Target, a Beta/Gamma crystallin from Betaproteobacteria: MKPHRSALLLLFVLPLEVFANGWEFDYRPAQAGFATYGNSLGDPVAASKQDTKIAFEIRGQAAREMFEAMGPDRQDSCSKASDVRFRFRDDEKIVCTRGQGGKYACYFGFDLKTGKSIGGSIC

Starting antibody Fv: VH: EVQLLESGGGLVRPGGSLRLSCAASEFTFSDYVMVWVRQAPGKGLEWVSAIFFDGSKSYYADSVKSRFTISRDNSKNTLYLQMNSLRAEDTAVYYCARALGFQGIIFDLWGRGTLVTVSS VL: QSVLTQPPSVSAAPGQKVAVSCSGSSSNIGFNDVSWYQQLPGTAPKLLIYDDDQRPSGIPDRFSGSKSGTSATLGITGLQTGDEADYYCGTRKSIGARVVFGGGTRLTVL

Predicted starting complex, target first:
């Protein structure tokens, strides 16, 4: 939705406002990959009725907005000689990176039987 | 200067075992993910295995899972690949490589390779 | 039979330019960063390009990388006879720390 007053046709004494590029709540398309699986990311098996998990990898503007909200930068837990800037929340269950050239990625996932966040990446 | 040097390759019969070593020098070995990549004669590159900088996690290609074990000794700056139940299709030059970054997909330093031949 | 498809060979004269292609899918090249490696005859591979288009220190700017959709390209300008080598693209195969390489392209400088 837009912060709307618009237009054109304010019929009372209020001035007509020209909208700048303001914020709106809109669901926007995102570049994403996903996998459903069972067991763990380190030793995955096919998902079953008793064990269904999902991992997401989000890229693009969504990942950039997530990364920027998750400061400060942290030490990359996978490598001390990292070539990416690394941020996380909730014990690395939400991980975001910014690589060389300004590319962003974020990783998260869920146990679909419980609804709990379980992370979406391994090193 | 900064280098990786593989050793332990040789001729072995099918079903045999071999242990490869990779000696690292002139960089802080314990800071890096390390990998093994192999190349069959006249063929392309194939990723084999990777190990986390502290040895806590290891990953394997499906073709070698359960037969090969990657390990490291950071006090000796040495990477290892234990190869069991060897098959003819494991014949290749085995390279160790240093990997950068979160995804471990940037191999910025390679050893010279060591040849493993699996033949009757 | 590689997941990443490269032409088996390319050729051009010294001083010319050449492009080496690497075709994949939305789940690899389309989603993940691409690296390129040079393998001179009888030697180990050497990193040329990482993160689609970044050059490591010491790699001359006549080597370039680019990506569009599910295809990546290594560009080489000002070809020299010392550029005769096999060239491999590589990217993350799927989730986790798994890497897949293209089948390789042999560059001949005539």
């Amino acid at each position: 939705m837009k912060p709307h007053r618009s237009a054109l046709l304010l019929l009372f004494v209020l001035p007509l406002e020209v909208f700048a590029n303001g914020w709106e709540f809109d669901y926007r398309p995102a570049q994403a990959g996903f996998a459903t699986y069972g067991n763990s990311l380190g030793d995955p098996v096919a998902a079953s009725k008793q064990d269904t998990k999902i991992a997401f990898e989000i890229r693009g503007q969504a990942a950039r907005e997530m990364f920027e909200a998750m400061g400060p930068d942290r030490q990359d837990s996978c490598s001390k000689a990292s070539d990416v800037r690394f941020r996380f929340r909730d014990d690395e269950k939400i991980v975001c990176t910014r690589g060389q050239g300004g590319k962003y990625a974020c990783y998260f996932g869920f146990d679909l039987k419980t609804g709990k966040s379980i992370g979406g990446s391994i090193c | 200067e900064v280098q990786l040097l593989e050793s332990g390759g040789g001729l072995v019969r099918p079903g045999g075992s071999l242990r490869l070593s990779c000696a690292a020098s002139e960089f802080t070995f314990s800071d890096y993910v390390m990998v093994w990549v192999r190349q069959a004669p006249g063929k392309g590159l194939e990723w084999v295995s990777a190990i986390f900088f502290d040895g806590s996690k290891s990953y394997y290609a499906d073709s070698v899972k359960s037969r090969f074990t990657i390990s490291r000794d950071n006090s000796k700056n040495t990477l290892y690949l234990q190869m069991n139940s060897l098959r003819a299709e494991d014949t290749a030059v085995y390279y160790c490589a240093r990997a950068l970054g979160f995804q471990g997909i940037i191999f910025d330093l390679w050893g010279r390779g060591t040849l493993v031949t699996v033949s009757s | 039979q590689s997941v990443l498809t490269q032409p088996p060979s390319v050729s051009a004269a010294p001083g010319q330019k050449v492009a080496v292609s690497c075709s994949g899918s939305s789940s690899n090249i389309g989603f993940n960063d691409v690296s390129w490696y040079q393998q001179l005859p009888g030697t180990a591979p050497k990193l040329l390009i990482y993160d689609d288009d970044q050059r490591p220190s010491g790699i001359p700017d006549r080597f370039s990388g680019s990506k569009s959709g599910t295809s990546a390209t290594l560009g080489i300008t000002g070809l020299q006879t010392g550029d005769e080598a096999d060239y491999y693209c590589g990217t993350r195969k799927s989730i986790g720390a798994r890497v897949v390489f293209g089948g390789g392209t042999r560059l001949t400088v005539l």

Numbering is sequential along each chain; antibody residues are marked heavy or light, and all others are the target's. Every structure and binding outcome here was predicted computationally, and none was measured.

The site combined strands with their flanking loops. Heavy F102, in CDR-H3, lay against target C78, V84, F86, V95, T97 and Y107, while CDR-H1 and CDR-H2 covered the S77–A81 loop and the C-terminal I122 and C123. Light F31, in CDR-L1, rested on target Q31, A32, G33, E57 and R59. Light D33 and light D52 formed salt bridges with K103, and light R92 with E57.

## Trial 1: Two aspartates and light 31

Modelling heavy D31N, light F31Y and light D52N suggested poorer binding than the start. The antibody could not be placed reliably, leaving the new contacts unknown. Neutralizing light D52 would remove its salt bridge to K103, a plausible cost that was not tested alone.

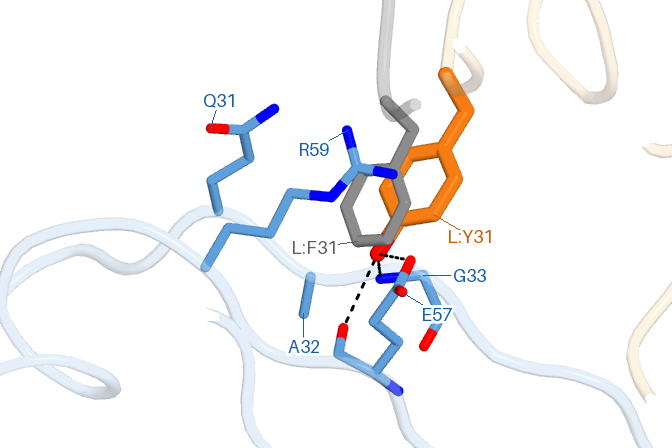
Light F31Y near target A32, G33, E57 and R59, with the old side chain gray, the new one orange and target residues blue. Each close-up shows one of several predicted models, with close polar atoms joined by dashes; a bond that most other predictions lack is treated as absent in the text.

## Trial 2: Neighbours in CDR-L1

With light G30A and light F31Y, predicted binding was comparable to the start, which was retained. The tyrosine still covered A32, G33 and E57 and added a hydrogen bond to the A32 backbone. Backbone hydrogen bonds from light 30 to target Q31 and from light D51 to K103 disappeared, perhaps cancelling the gain.

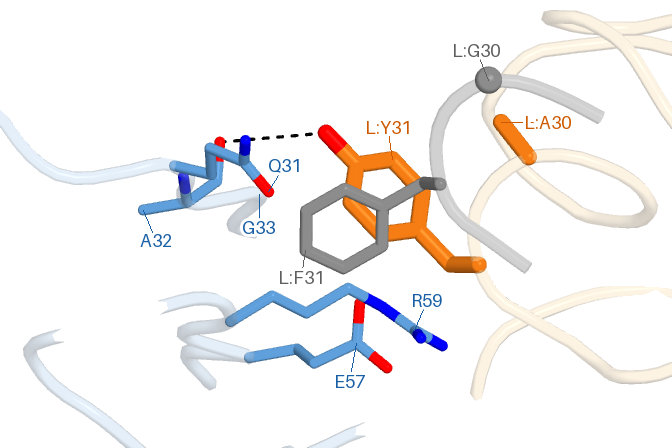
Light F31Y and light G30A beside target Q31, A32 and G33.

## Trial 3: Heavy 102 and light 52

For heavy F102T with light D52A, predicted binding weakened sharply, and no dependable complex emerged. Threonine would cover much less of the hydrophobic patch around F86, and alanine cannot pair with K103. Either loss could have mattered.

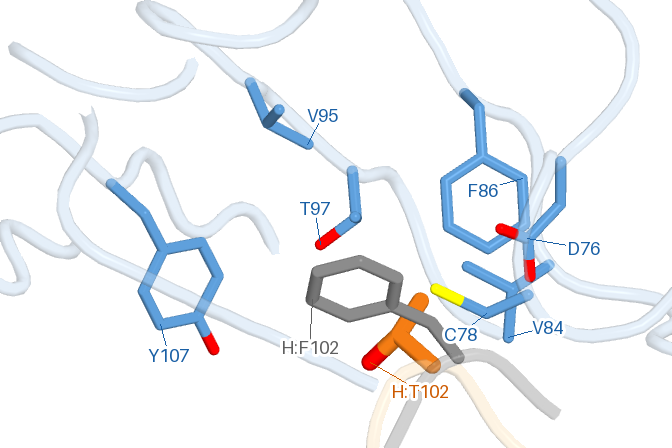
Heavy F102T with target V84, F86, V95 and Y107.

## Trial 4: Light 31 and both CDR3 loops

The prediction for heavy G101N, light F31I and light A97F was far worse than for the start. Heavy G101 had only grazed S82 and D83, and light A97 had grazed C123. With the binding mode unresolved, crowding there and loss of the light F31 ring remained guesses.

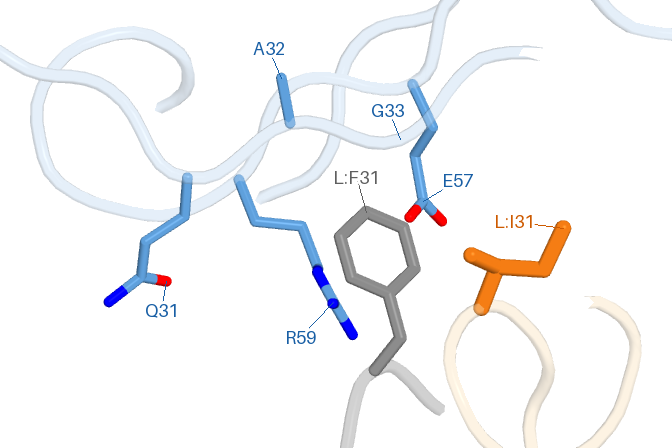
Light F31I with target A32, G33, E57 and R59.

## Trial 5: Position 31 in each chain

The heavy D31R and light F31T mutations reduced predicted affinity and left the antibody's placement uncertain. Arginine may have brought positive charge too near K80, which the aspartate had touched, while threonine offered no flat face for A32 and G33.

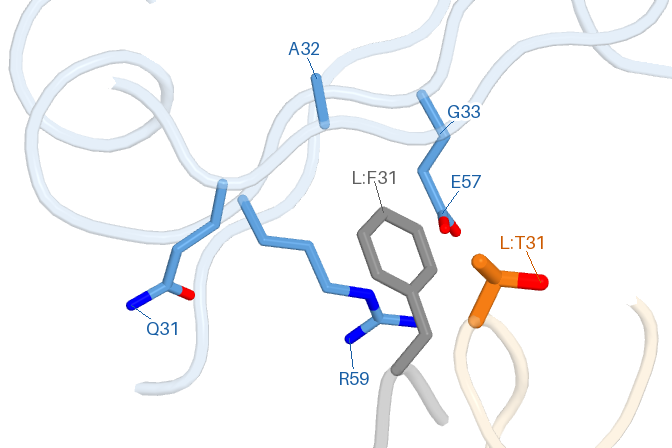
Light F31T with target Q31, A32, G33 and R59.

## Trial 6: Heavy 53 and 103

Modelling heavy F53P with heavy Q103M suggested better binding, and this became the best design so far. The glutamine had hardly reached Y107 and C123, whereas methionine packed against both, plus S121 and I122. A flexible, nonpolar side chain probably suited this junction of strand and tail. Heavy F102 also reached S121 and C123, and heavy K57 hydrogen-bonded to the I122 backbone. The proline kept contact with C78 but gave up K80; the two mutations' contributions were not separated.

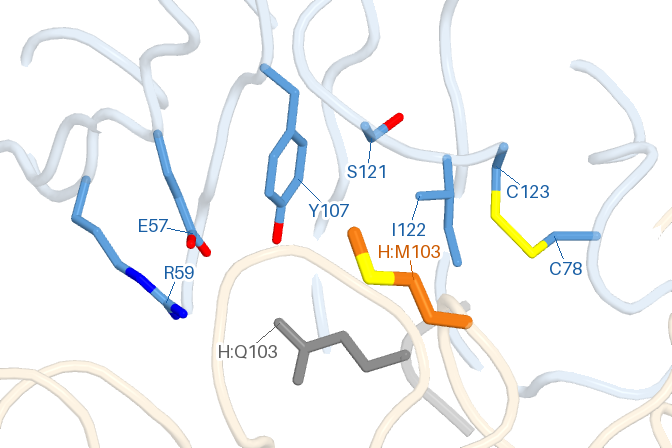
Heavy Q103M with target Y107, S121, I122 and C123.

## Trial 7: Heavy 57 and light 31

The antibody with heavy K57N and light F31Y was predicted to bind more weakly than the best design so far. Asparagine preserved the hydrogen bond to the I122 backbone. Tyrosine gained one to the G33 backbone but no longer leaned on E57. These small changes did not clearly explain the decline.

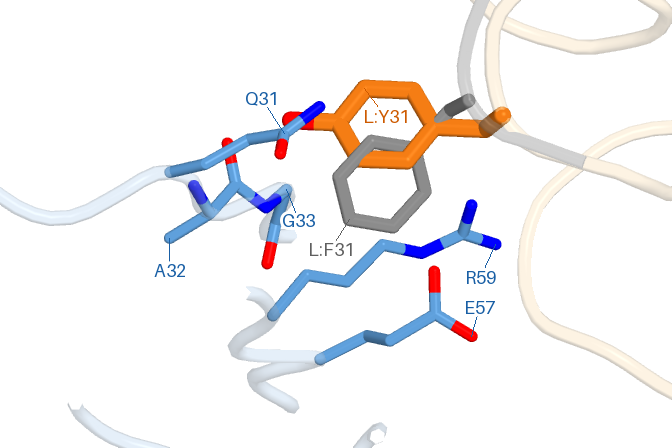
Light F31Y beside target A32, G33, E57 and R59.

## Trial 8: Heavy 102 and light 32

For heavy F102Y with light N32L, predicted binding strengthened, and both were carried forward. Tyrosine kept the ring's contacts with F86, V95, T97, Y107, S121 and C123 and added a hydrogen bond to S121, apparently finding a polar partner at the patch's edge. Heavy K57 also bonded to the C123 backbone. Light 32 only brushed E57 and R59 before and after, although an indirect contribution remained possible.

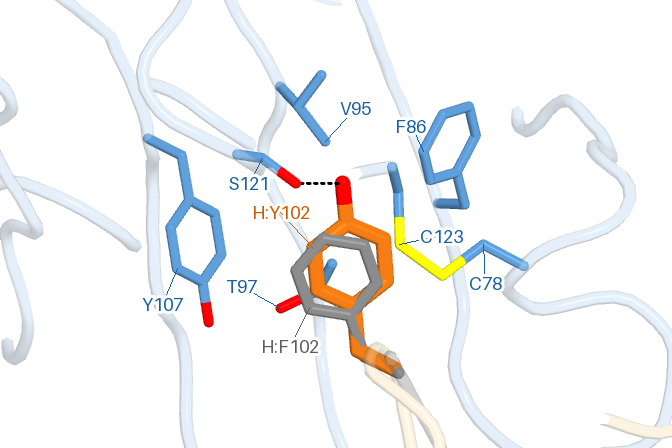
Heavy F102Y with target F86, V95, Y107 and S121.

## Trial 9: Across the heavy CDRs

Heavy D31L, heavy P53S and heavy Y102P together made little predicted difference and were not kept. Proline touched V84, F86 and T97, covering much less than tyrosine, and leucine gave up the salt bridge that heavy D31 now made with K80. However, heavy S53 hydrogen-bonded to S77, C78 and K80, and the leucine's backbone paired with those of K80 and A81. A closer hold on this loop may have offset the missing ring.

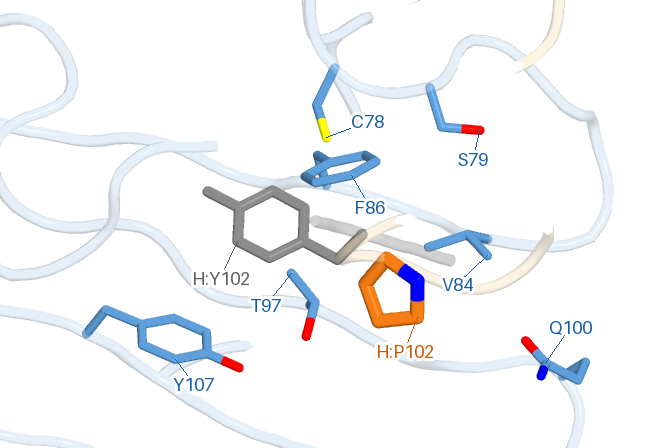
Heavy Y102P with target V84, F86, T97 and Y107.

## Trial 10: Heavy 100 and CDR-L3

Heavy L100T, light K93E and light S94G enhanced predicted affinity and were carried forward. Where leucine had merely skimmed A81, threonine hydrogen-bonded to its backbone, a natural role for a short hydroxyl side chain beside a loop. Neither light position touched the target consistently before or after, so the new bond was the most visible explanation, though it was not isolated.

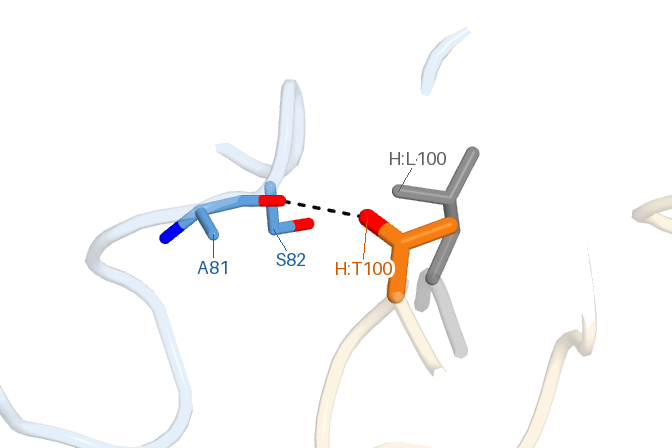
Heavy L100T beside target A81 and S82.

## Trial 11: Heavy 102 and light 92

Modelling heavy Y102V with light R92I suggested much poorer binding than the best design so far. Valine retained F86, T97 and Y107 but lost the rest of the patch and the S121 hydrogen bond. Isoleucine abolished the salt bridge to E57, and heavy K57 and heavy M103 both let go of I122. Removing the arginine's like charge near R59 evidently did not compensate.

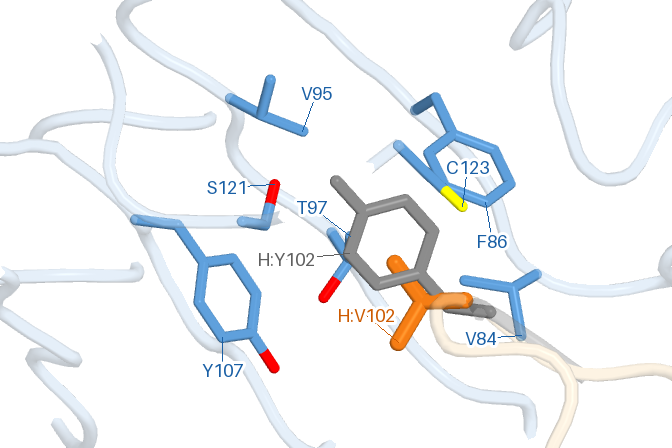
Heavy Y102V with target F86, T97, Y107 and S121.

## Trial 12: Heavy 31 and 59

With heavy D31Y and heavy Y59W, predicted binding was comparable to the best design so far, which stayed in place. Tryptophan touched G42 and I122 just as tyrosine had, so the larger ring found no new partner. Heavy Y31 still lay against K80 without the salt bridge, suggesting that this charge pair was replaceable.

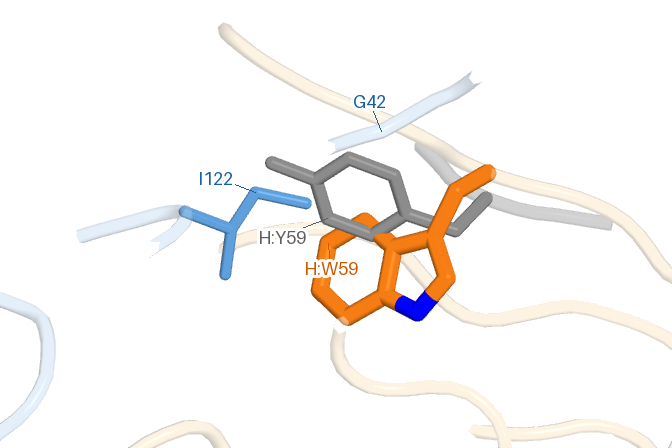
Heavy Y59W beside target G42 and I122.

## Trial 13: Light 31, 32 and 50

For light F31M, light L32Y and light Y50Q, predicted binding fell steeply. Methionine kept the backbone hydrogen bond to R59 but packed only against G33, where the ring had also spanned A32, E57 and R59. Light 32 and framework position light 50 remained marginal contacts. Reduced packing was a likely contributor, although the heavy D31 salt bridge to K80 and one from heavy K65 to D43 vanished too.

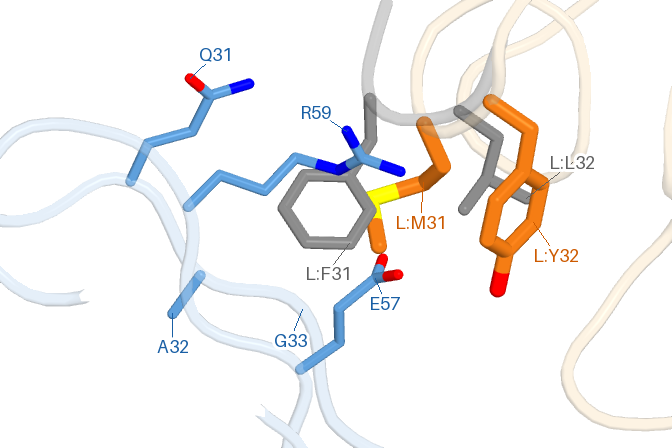
Light F31M and light L32Y with target A32, G33, E57 and R59.

## Trial 14: Heavy 102, light 51 and light 95

The prediction for heavy Y102S, light D51Y and light I95M was worse than for the best design so far. Serine scarcely reached the patch that tyrosine had covered. Methionine touched only L41, whereas light I95 had also met Y37 and P44. New packing by light Y51 against V84 and Q100 apparently fell short of repaying these losses.

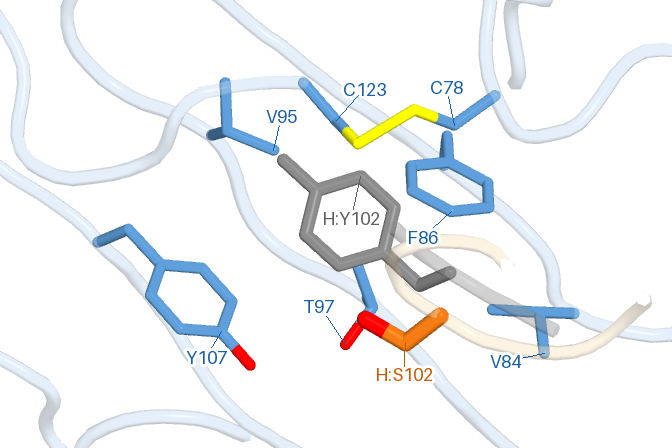
Heavy Y102S with target V84, F86, T97 and Y107.

## Trial 15: Heavy 53 and 102

The heavy P53F and heavy Y102F reversions were about neutral for predicted affinity and were not adopted. Heavy F102 lost the S121 hydrogen bond but kept most of the packing, while heavy F53 spread along S77–K80 and made a backbone hydrogen bond with C78. Either the changes balanced, or neither the proline nor the hydroxyl mattered much here.

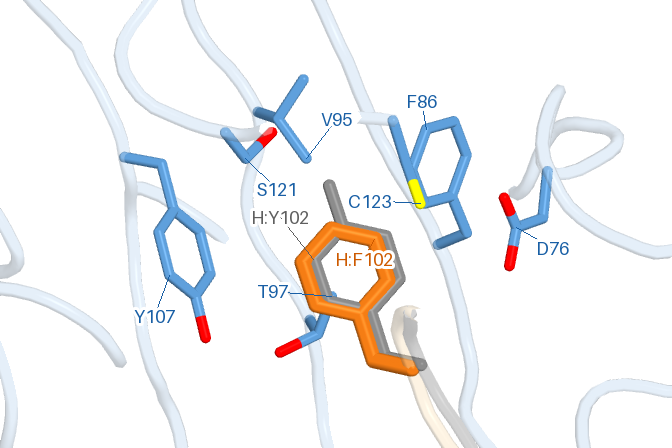
Heavy Y102F with target F86, V95, Y107 and S121.

## The resulting design

The overall best came from trial 10 and was predicted to bind far better than the start. It carried heavy F53P, L100T, F102Y and Q103M, with light N32L, K93E and S94G.

Final sequence: VH: EVQLLESGGGLVRPGGSLRLSCAASEFTFSDYVMVWVRQAPGKGLEWVSAIFPDGSKSYYADSVKSRFTISRDNSKNTLYLQMNSLRAEDTAVYYCARATGYMGIIFDLWGRGTLVTVSS VL: QSVLTQPPSVSAAPGQKVAVSCSGSSSNIGFLDVSWYQQLPGTAPKLLIYDDDQRPSGIPDRFSGSKSGTSATLGITGLQTGDEADYYCGTREGIGARVVFGGGTRLTVL

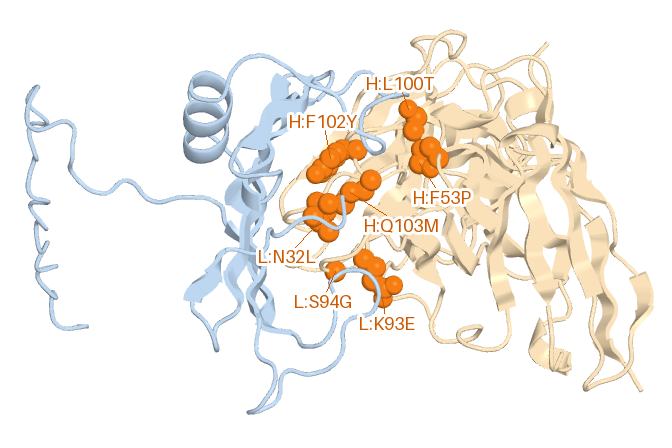
The final complex, with the target pale blue, the antibody pale orange and side chains that differ from the start as orange spheres.

## What this target wants

The predictions favored aromatic rings at two positions. At heavy 102, tyrosine or phenylalanine covered the patch around target F86, V95, T97 and Y107. Designs with threonine, valine or serine there did worse, and proline broke even in a design with extra hydrogen bonds to the S77–A81 loop. At light 31, phenylalanine suited the surface over A32, G33, E57 and R59. Tyrosine designs at best drew level, and those with isoleucine, threonine or methionine fell behind.

Around these rings, the favored design placed a flexible hydrophobic residue at heavy 103 against Y107 and the target's tail, and a small hydrogen-bonding residue at heavy 100 beside A81. Heavy 31, 53 and 59 tolerated some variety. The predictions argued against removing the acid at light 52, opposite K103, or the arginine at light 92, opposite E57. Because every trial combined mutations, each of these single-position preferences remains an inference.